Student: An aspartate on one of the target's helices sits beside an arginine, with hydrophobic side chains close by. The target is the Immunity protein 30 domain-containing protein from Shewanella, possibly just one domain of it, and the binder is a nanobody.

Target: MKLIEIVKGFPRQENVASFKQCIKGLTDEELLRLTIPLLDEIEGRARICLIKVLSTALKYESSFMVILDIGCRKKLVSEIGEWLKFLVPRIKLKEFVKLVNGYKEHDVEIVSIILYKLQFILDEEQLKKFE

Starting nanobody: EVQLQASGGGLVQAGGSLRLSCAASRSIYFLSQSGWYRQAPGKQRELVASINSDGITNYPDSVKGRFAISRDNAENTVYLQMNSLKPEDTAVYYCNTRDYYGRDFWGQGTQVTVSS

How do they meet?

Tutor: That aspartate is Asp69, numbering each chain sequentially, without an antibody scheme. The binder's CDR1 loop lies over it, CDR2 sits near the target's Glu29, and two CDR3 tyrosines cover the target's helix from Glu29 to Asp40. All structures and outcomes here come from computation, with none measured in an experiment.

Student: What does D54K do in CDR2?

Tutor: It ranks far worse than the start. The binder's Asp54 hydrogen-bonds to the target's Thr27 and lies against Glu29, despite their like charges. Lysine might seem a natural partner for that glutamate, but the variant has no reliable pose, so its contacts cannot explain the drop.

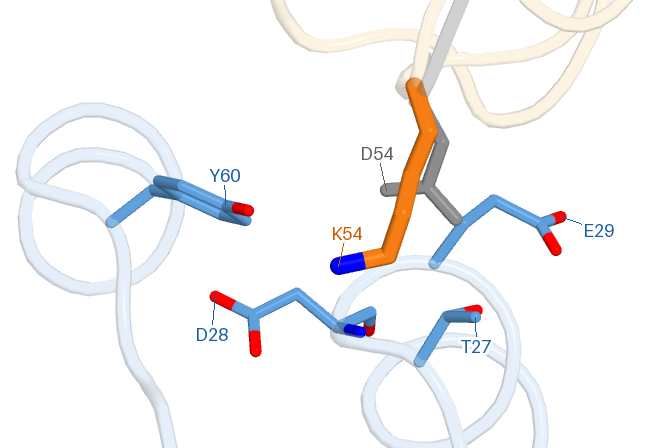
D54K laid onto the earlier pose, with the old side chain gray, the new one orange, and target residues Thr27, Asp28, Glu29 and Tyr60 blue. Dashes in these pictures mark polar contacts in a single prediction; a bond that most other predictions lack is treated as absent in the text.

Student: And F30V together with Y100L?

Tutor: Predicted affinity is much lower. The binder's Phe30 rests on the target's Val66 and Asp69, while its Tyr100 spans Glu29, Leu32, Arg33, Ile36 and Val66. Smaller aliphatic side chains may cover too little of that surface, but the pose is uncertain and the edits cannot be judged separately.

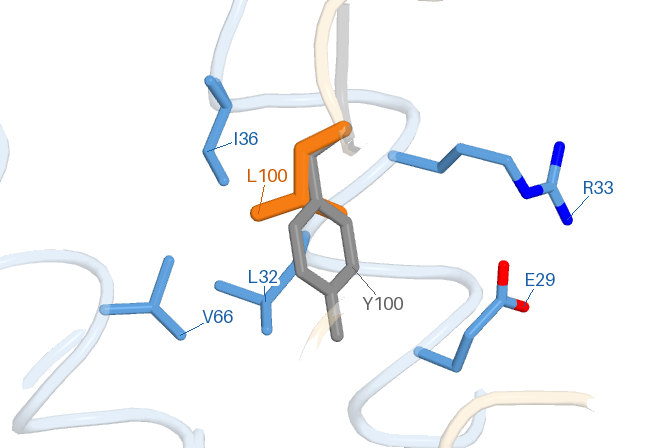
Y100L laid onto the earlier pose, near the target's Glu29, Leu32, Arg33, Ile36 and Val66.

Student: What about N52A, in CDR2?

Tutor: This variant ranks lower. Asn52 touches the target's Glu29, and alanine has less reach and no polar group. It may support the loop less well, though that is a guess without a dependable pose.

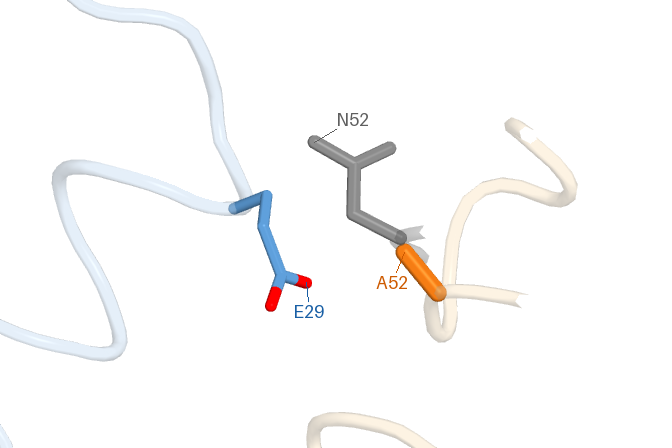
N52A beside the target's Glu29.

Student: How does R26L fare in CDR1?

Tutor: It is a poorer predicted binder. Arg26 forms a salt bridge with the target's Asp69, although it also lies near the like-charged Arg73. Leucine cannot make that bridge, a plausible reason for the loss, though the variant's placement is unresolved.

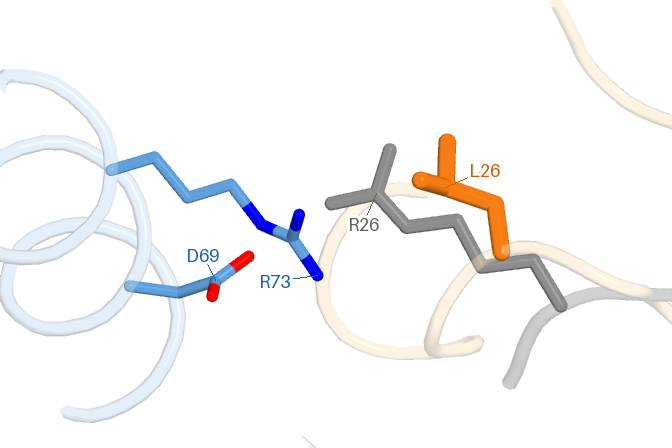
R26L with the target's Asp69 and Arg73.

Student: What happens with F30D?

Tutor: It ranks far worse, so the start remains the running best. The edit replaces a ring lying on the target's Val66 and Asp69 with a carboxylate. Repulsion from Asp69 seems likely, but no trustworthy pose emerges to show it.

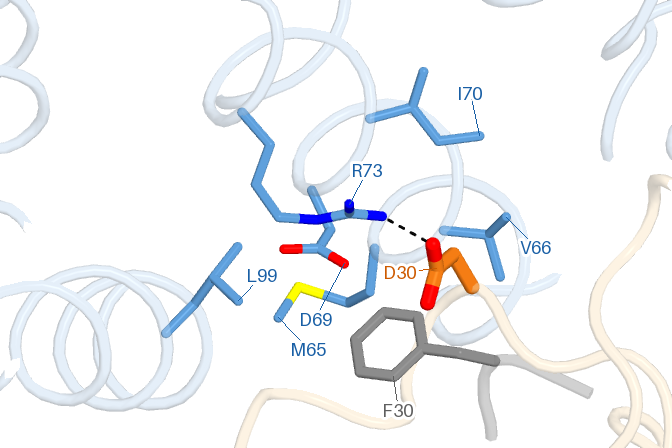
F30D among the target's Met65, Val66, Asp69, Ile70, Arg73 and Leu99.

Student: And F30S?

Tutor: That ranks better and becomes the running best. Ser30 still touches the target's Val66 and Asp69, adds Ile70, and hydrogen-bonds to Asp69 through both side chain and backbone. The pose shifts: the binder's Ser27 also bonds to Asp69, its Arg26 settles against Arg73, and its Tyr29 moves from Ser62 to Asp69. Its Ser32 and Asn52 leave Glu29. A small, neutral hydroxyl apparently lets CDR1 close around the aspartate.

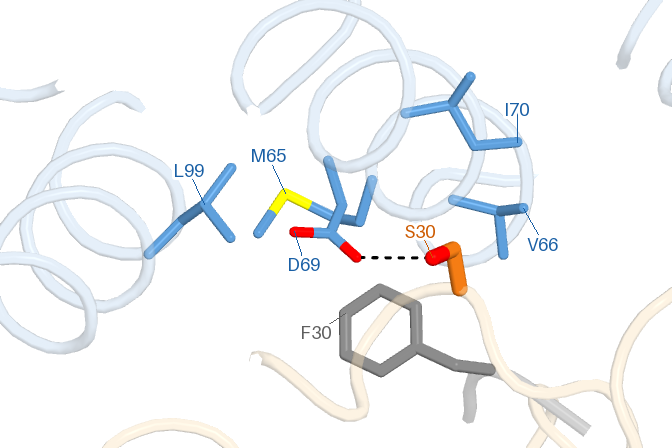
F30S among the target's Met65, Val66, Asp69, Ile70 and Leu99.

Student: From there, what do S30K and Y100K do together?

Tutor: The pair ranks far below the running best, with no convincing pose. Ser30's hydroxyl is gone, as is the Tyr100 ring, which here hydrogen-bonds to the target's Glu29 and covers Leu32, Arg33, Ile36 and Val66. Lysine could be too long for the first spot or too charged for the second; either edit might be responsible.

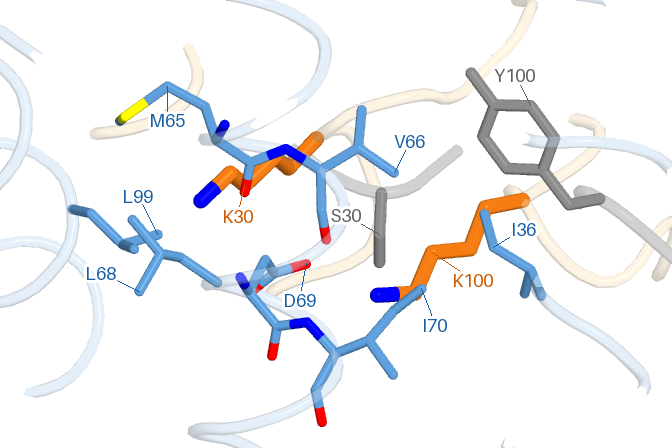
Y100K and S30K laid onto the earlier pose, near the target's Ile36, Val66, Asp69 and Ile70.

Student: What about S27T, in CDR1?

Tutor: It ranks worse. Threonine keeps serine's hydrogen bond to the target's Asp69 and adds contact with Leu99, Gly102 and Tyr103. Those contacts don't explain the result, and they show that touching more of the target need not improve a prediction.

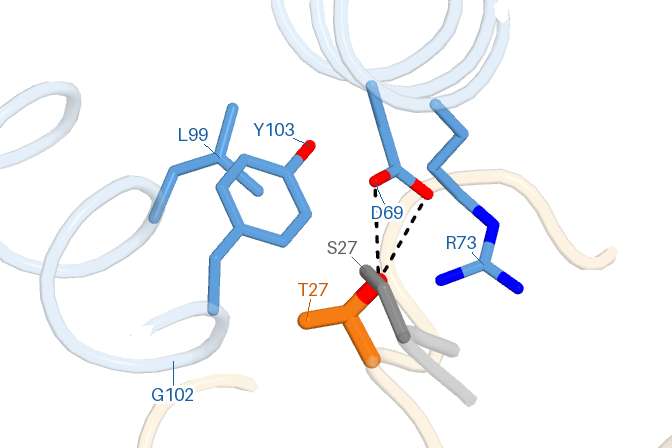
S27T with the target's Asp69, Arg73, Leu99, Gly102 and Tyr103.

Student: How do R26K and S30R turn out together?

Tutor: Predicted affinity falls a long way, and the pose is unreliable. Lysine keeps Arg26's charge but lacks its broad guanidinium group, while arginine is far bulkier than Ser30. Either could disturb the bonds to the target's Asp69, so positive charge near it is apparently not enough.

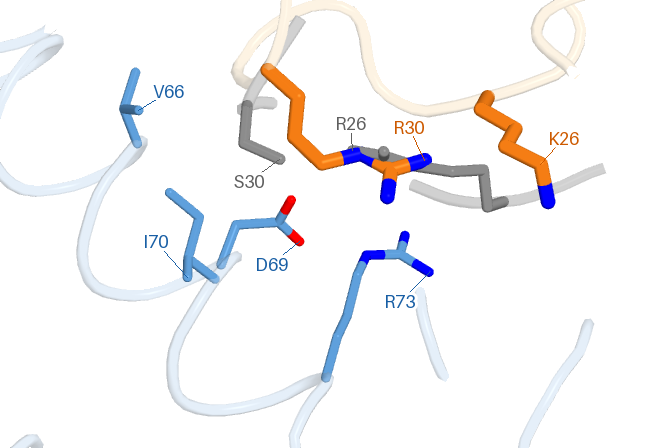
S30R and R26K near the target's Val66, Asp69, Ile70 and Arg73.

Student: And R26Q with S30I?

Tutor: That makes a poorer predicted binder. Gln26 hydrogen-bonds to the target's Arg73 in place of the salt bridge to Asp69, and Ile30 touches only Ile70. The binder's Tyr29 gains contact with Val66, while its Tyr100 loses the bond to Glu29. Both edited positions let go of Asp69, which probably costs more than the new contacts return.

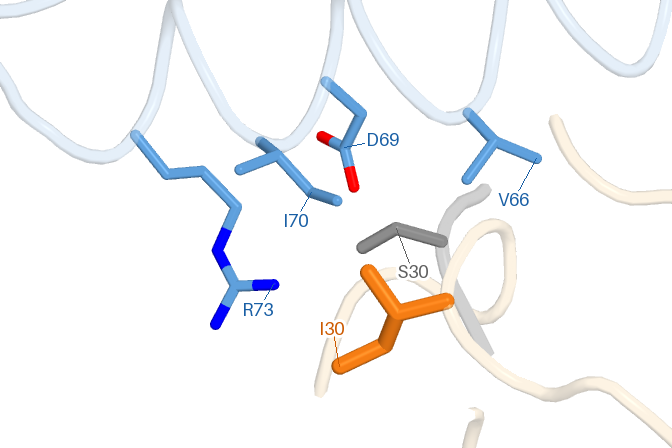
S30I near the target's Val66, Asp69, Ile70 and Arg73.

Student: What does N52T do?

Tutor: It ranks higher and is carried forward. In this pose, neither asparagine nor threonine makes lasting contact with the target, though the binder's Tyr100 now also leans on the target's Glu29. The benefit may be indirect, perhaps through the shape of CDR2.

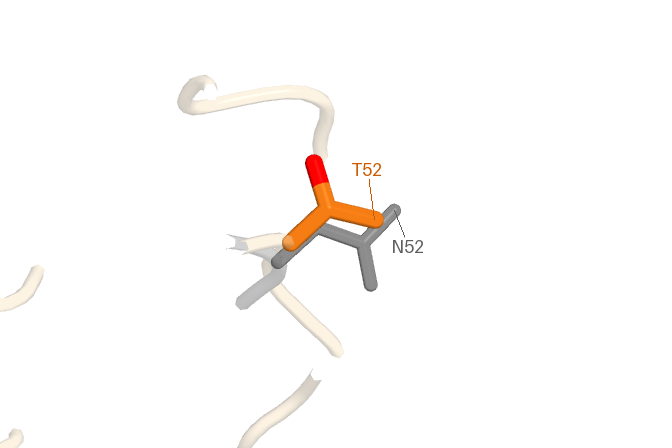
N52T, with no target residue close enough to be drawn.

Student: Next, R26S?

Tutor: The variant ranks far worse. Serine only grazes the target's Arg73, and the salt bridge to Asp69 disappears. The binder's Ser30 also loses its close fit against Val66 and Asp69, including the backbone hydrogen bond. A new bond from the binder's Ser53 to Glu29 does not compensate. Arg26 seems to help hold its whole loop in place.

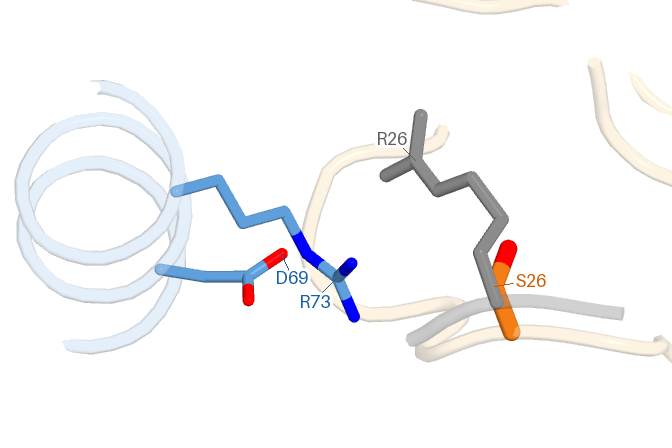
R26S with the target's Asp69 and Arg73.

Student: What about S30F, restoring the original residue?

Tutor: Predicted affinity is much lower. Phenylalanine touches the target's Val66 and Asp69 but makes none of serine's hydrogen bonds, and the pose shifts again. The binder's Ser27 and Tyr29 leave Asp69, and its Arg26 no longer rests on Arg73. Its Tyr29 returns to Ser62, and its Asp54 bonds to the target's Thr27 and the Glu29 backbone. This supports the idea that the ring keeps CDR1 from seating closely.

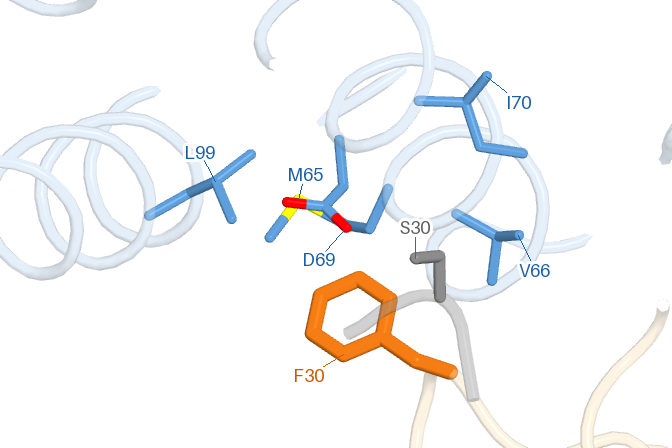
S30F among the target's Met65, Val66, Asp69, Ile70 and Leu99.

Student: And D54L?

Tutor: It is a better predicted binder and becomes the running best. Asp54 hardly reaches the target's Ser62 in this pose, whereas leucine nestles among Asp28, Glu29, Leu32, Ser62 and Ser63. The binder's Tyr100 loses Glu29, and its Tyr101 loses Ile36. Filling that patch while removing a negative charge near acidic residues probably outweighs those losses.

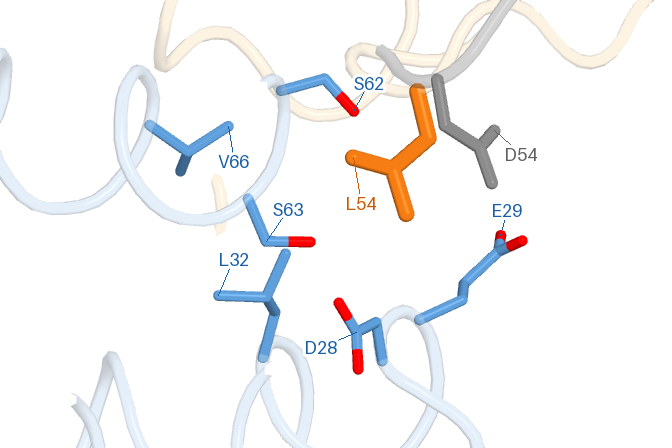
D54L among the target's Asp28, Glu29, Leu32, Ser62, Ser63 and Val66.

Student: What happens with S27T and S34L together?

Tutor: They rank better, and both are kept. The binder's Thr27 retains serine's bond to the target's Asp69 and its contact with Tyr103, and adds Gly102. Position 34 has no consistent target contact before or after, while the binder's Tyr101 regains Ile36. Since S27T alone ranks worse in an earlier background, the gain could come from Leu34, the combination or the changed CDR2.

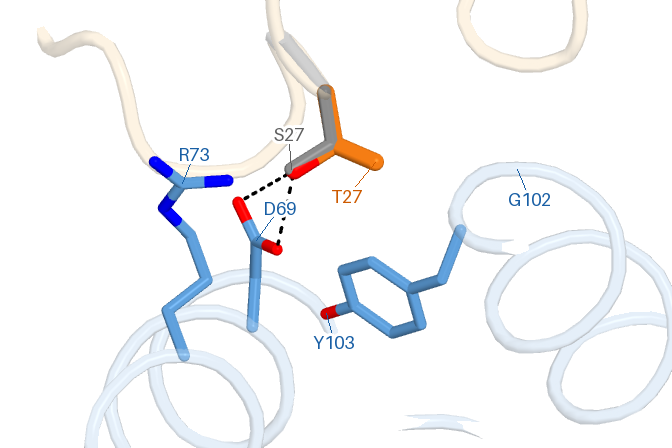
S27T with the target's Asp69, Arg73, Gly102 and Tyr103.

Student: And T27I with L54F?

Tutor: This variant ranks far lower and has no credible pose. Isoleucine lacks the hydroxyl that bonds to the target's Asp69, and phenylalanine may be too large for leucine's place by Leu32 and Ser62. Their effects cannot be separated.

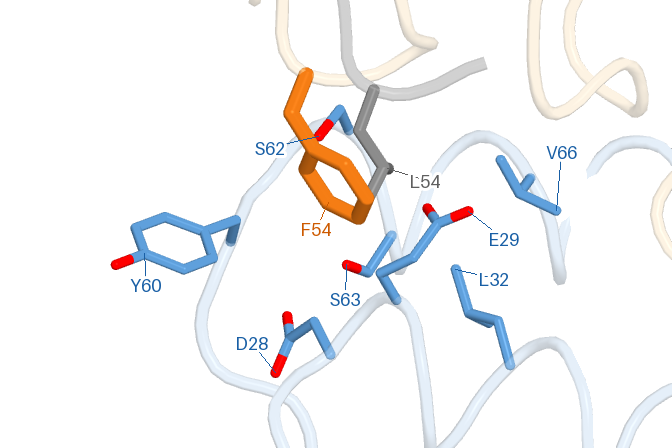
L54F among the target's Asp28, Glu29, Leu32, Tyr60, Ser62, Ser63 and Val66.

Student: Which design is best overall?

Tutor: The one carrying S27T, F30S, S34L, N52T and D54L. It ranks far better than the start, and its interface is predicted with confidence.

Final nanobody: EVQLQASGGGLVQAGGSLRLSCAASRTIYSLSQLGWYRQAPGKQRELVASITSLGITNYPDSVKGRFAISRDNAENTVYLQMNSLKPEDTAVYYCNTRDYYGRDFWGQGTQVTVSS

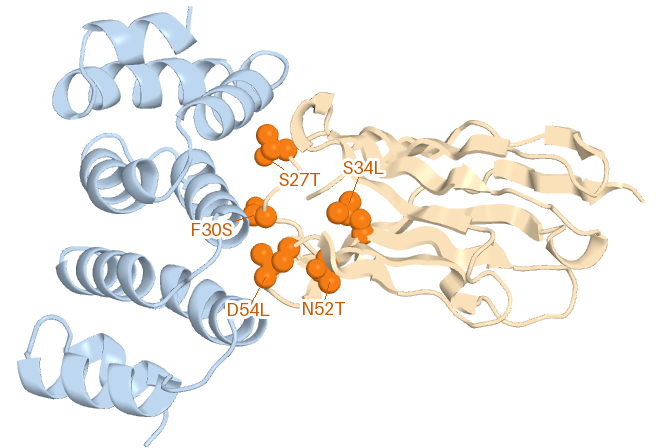
The final complex, with the target pale blue, the binder pale orange, and side chains that differ from the start as orange spheres.

Student: So what does this target want from a binder?

Tutor: The predictions favor a CDR1 gathered around the target's Asp69. That means arginine at binder position 26 for the salt bridge, a hydroxyl at 27, and a small, neutral serine at 30. The binder's Tyr29 lies alongside, on Met65, Asp69 and Leu99.

In CDR2, they favor leucine at 54, against the target's Leu32 and its polar neighbors, and threonine at 52, probably for indirect reasons. In CDR3, the binder's Tyr100 covers Leu32, Arg33, Ile36 and Val66, while its Tyr101 lies on Ile36 and Pro37 and hydrogen-bonds to Asp40. Tyr100 is only ever replaced alongside another edit and Tyr101 never is, so the need for these rings is less certain.

The predictions argue against bulk or charge at binder position 30, against giving up Arg26, and against lysine at 54, however inviting the nearby acidic residues look.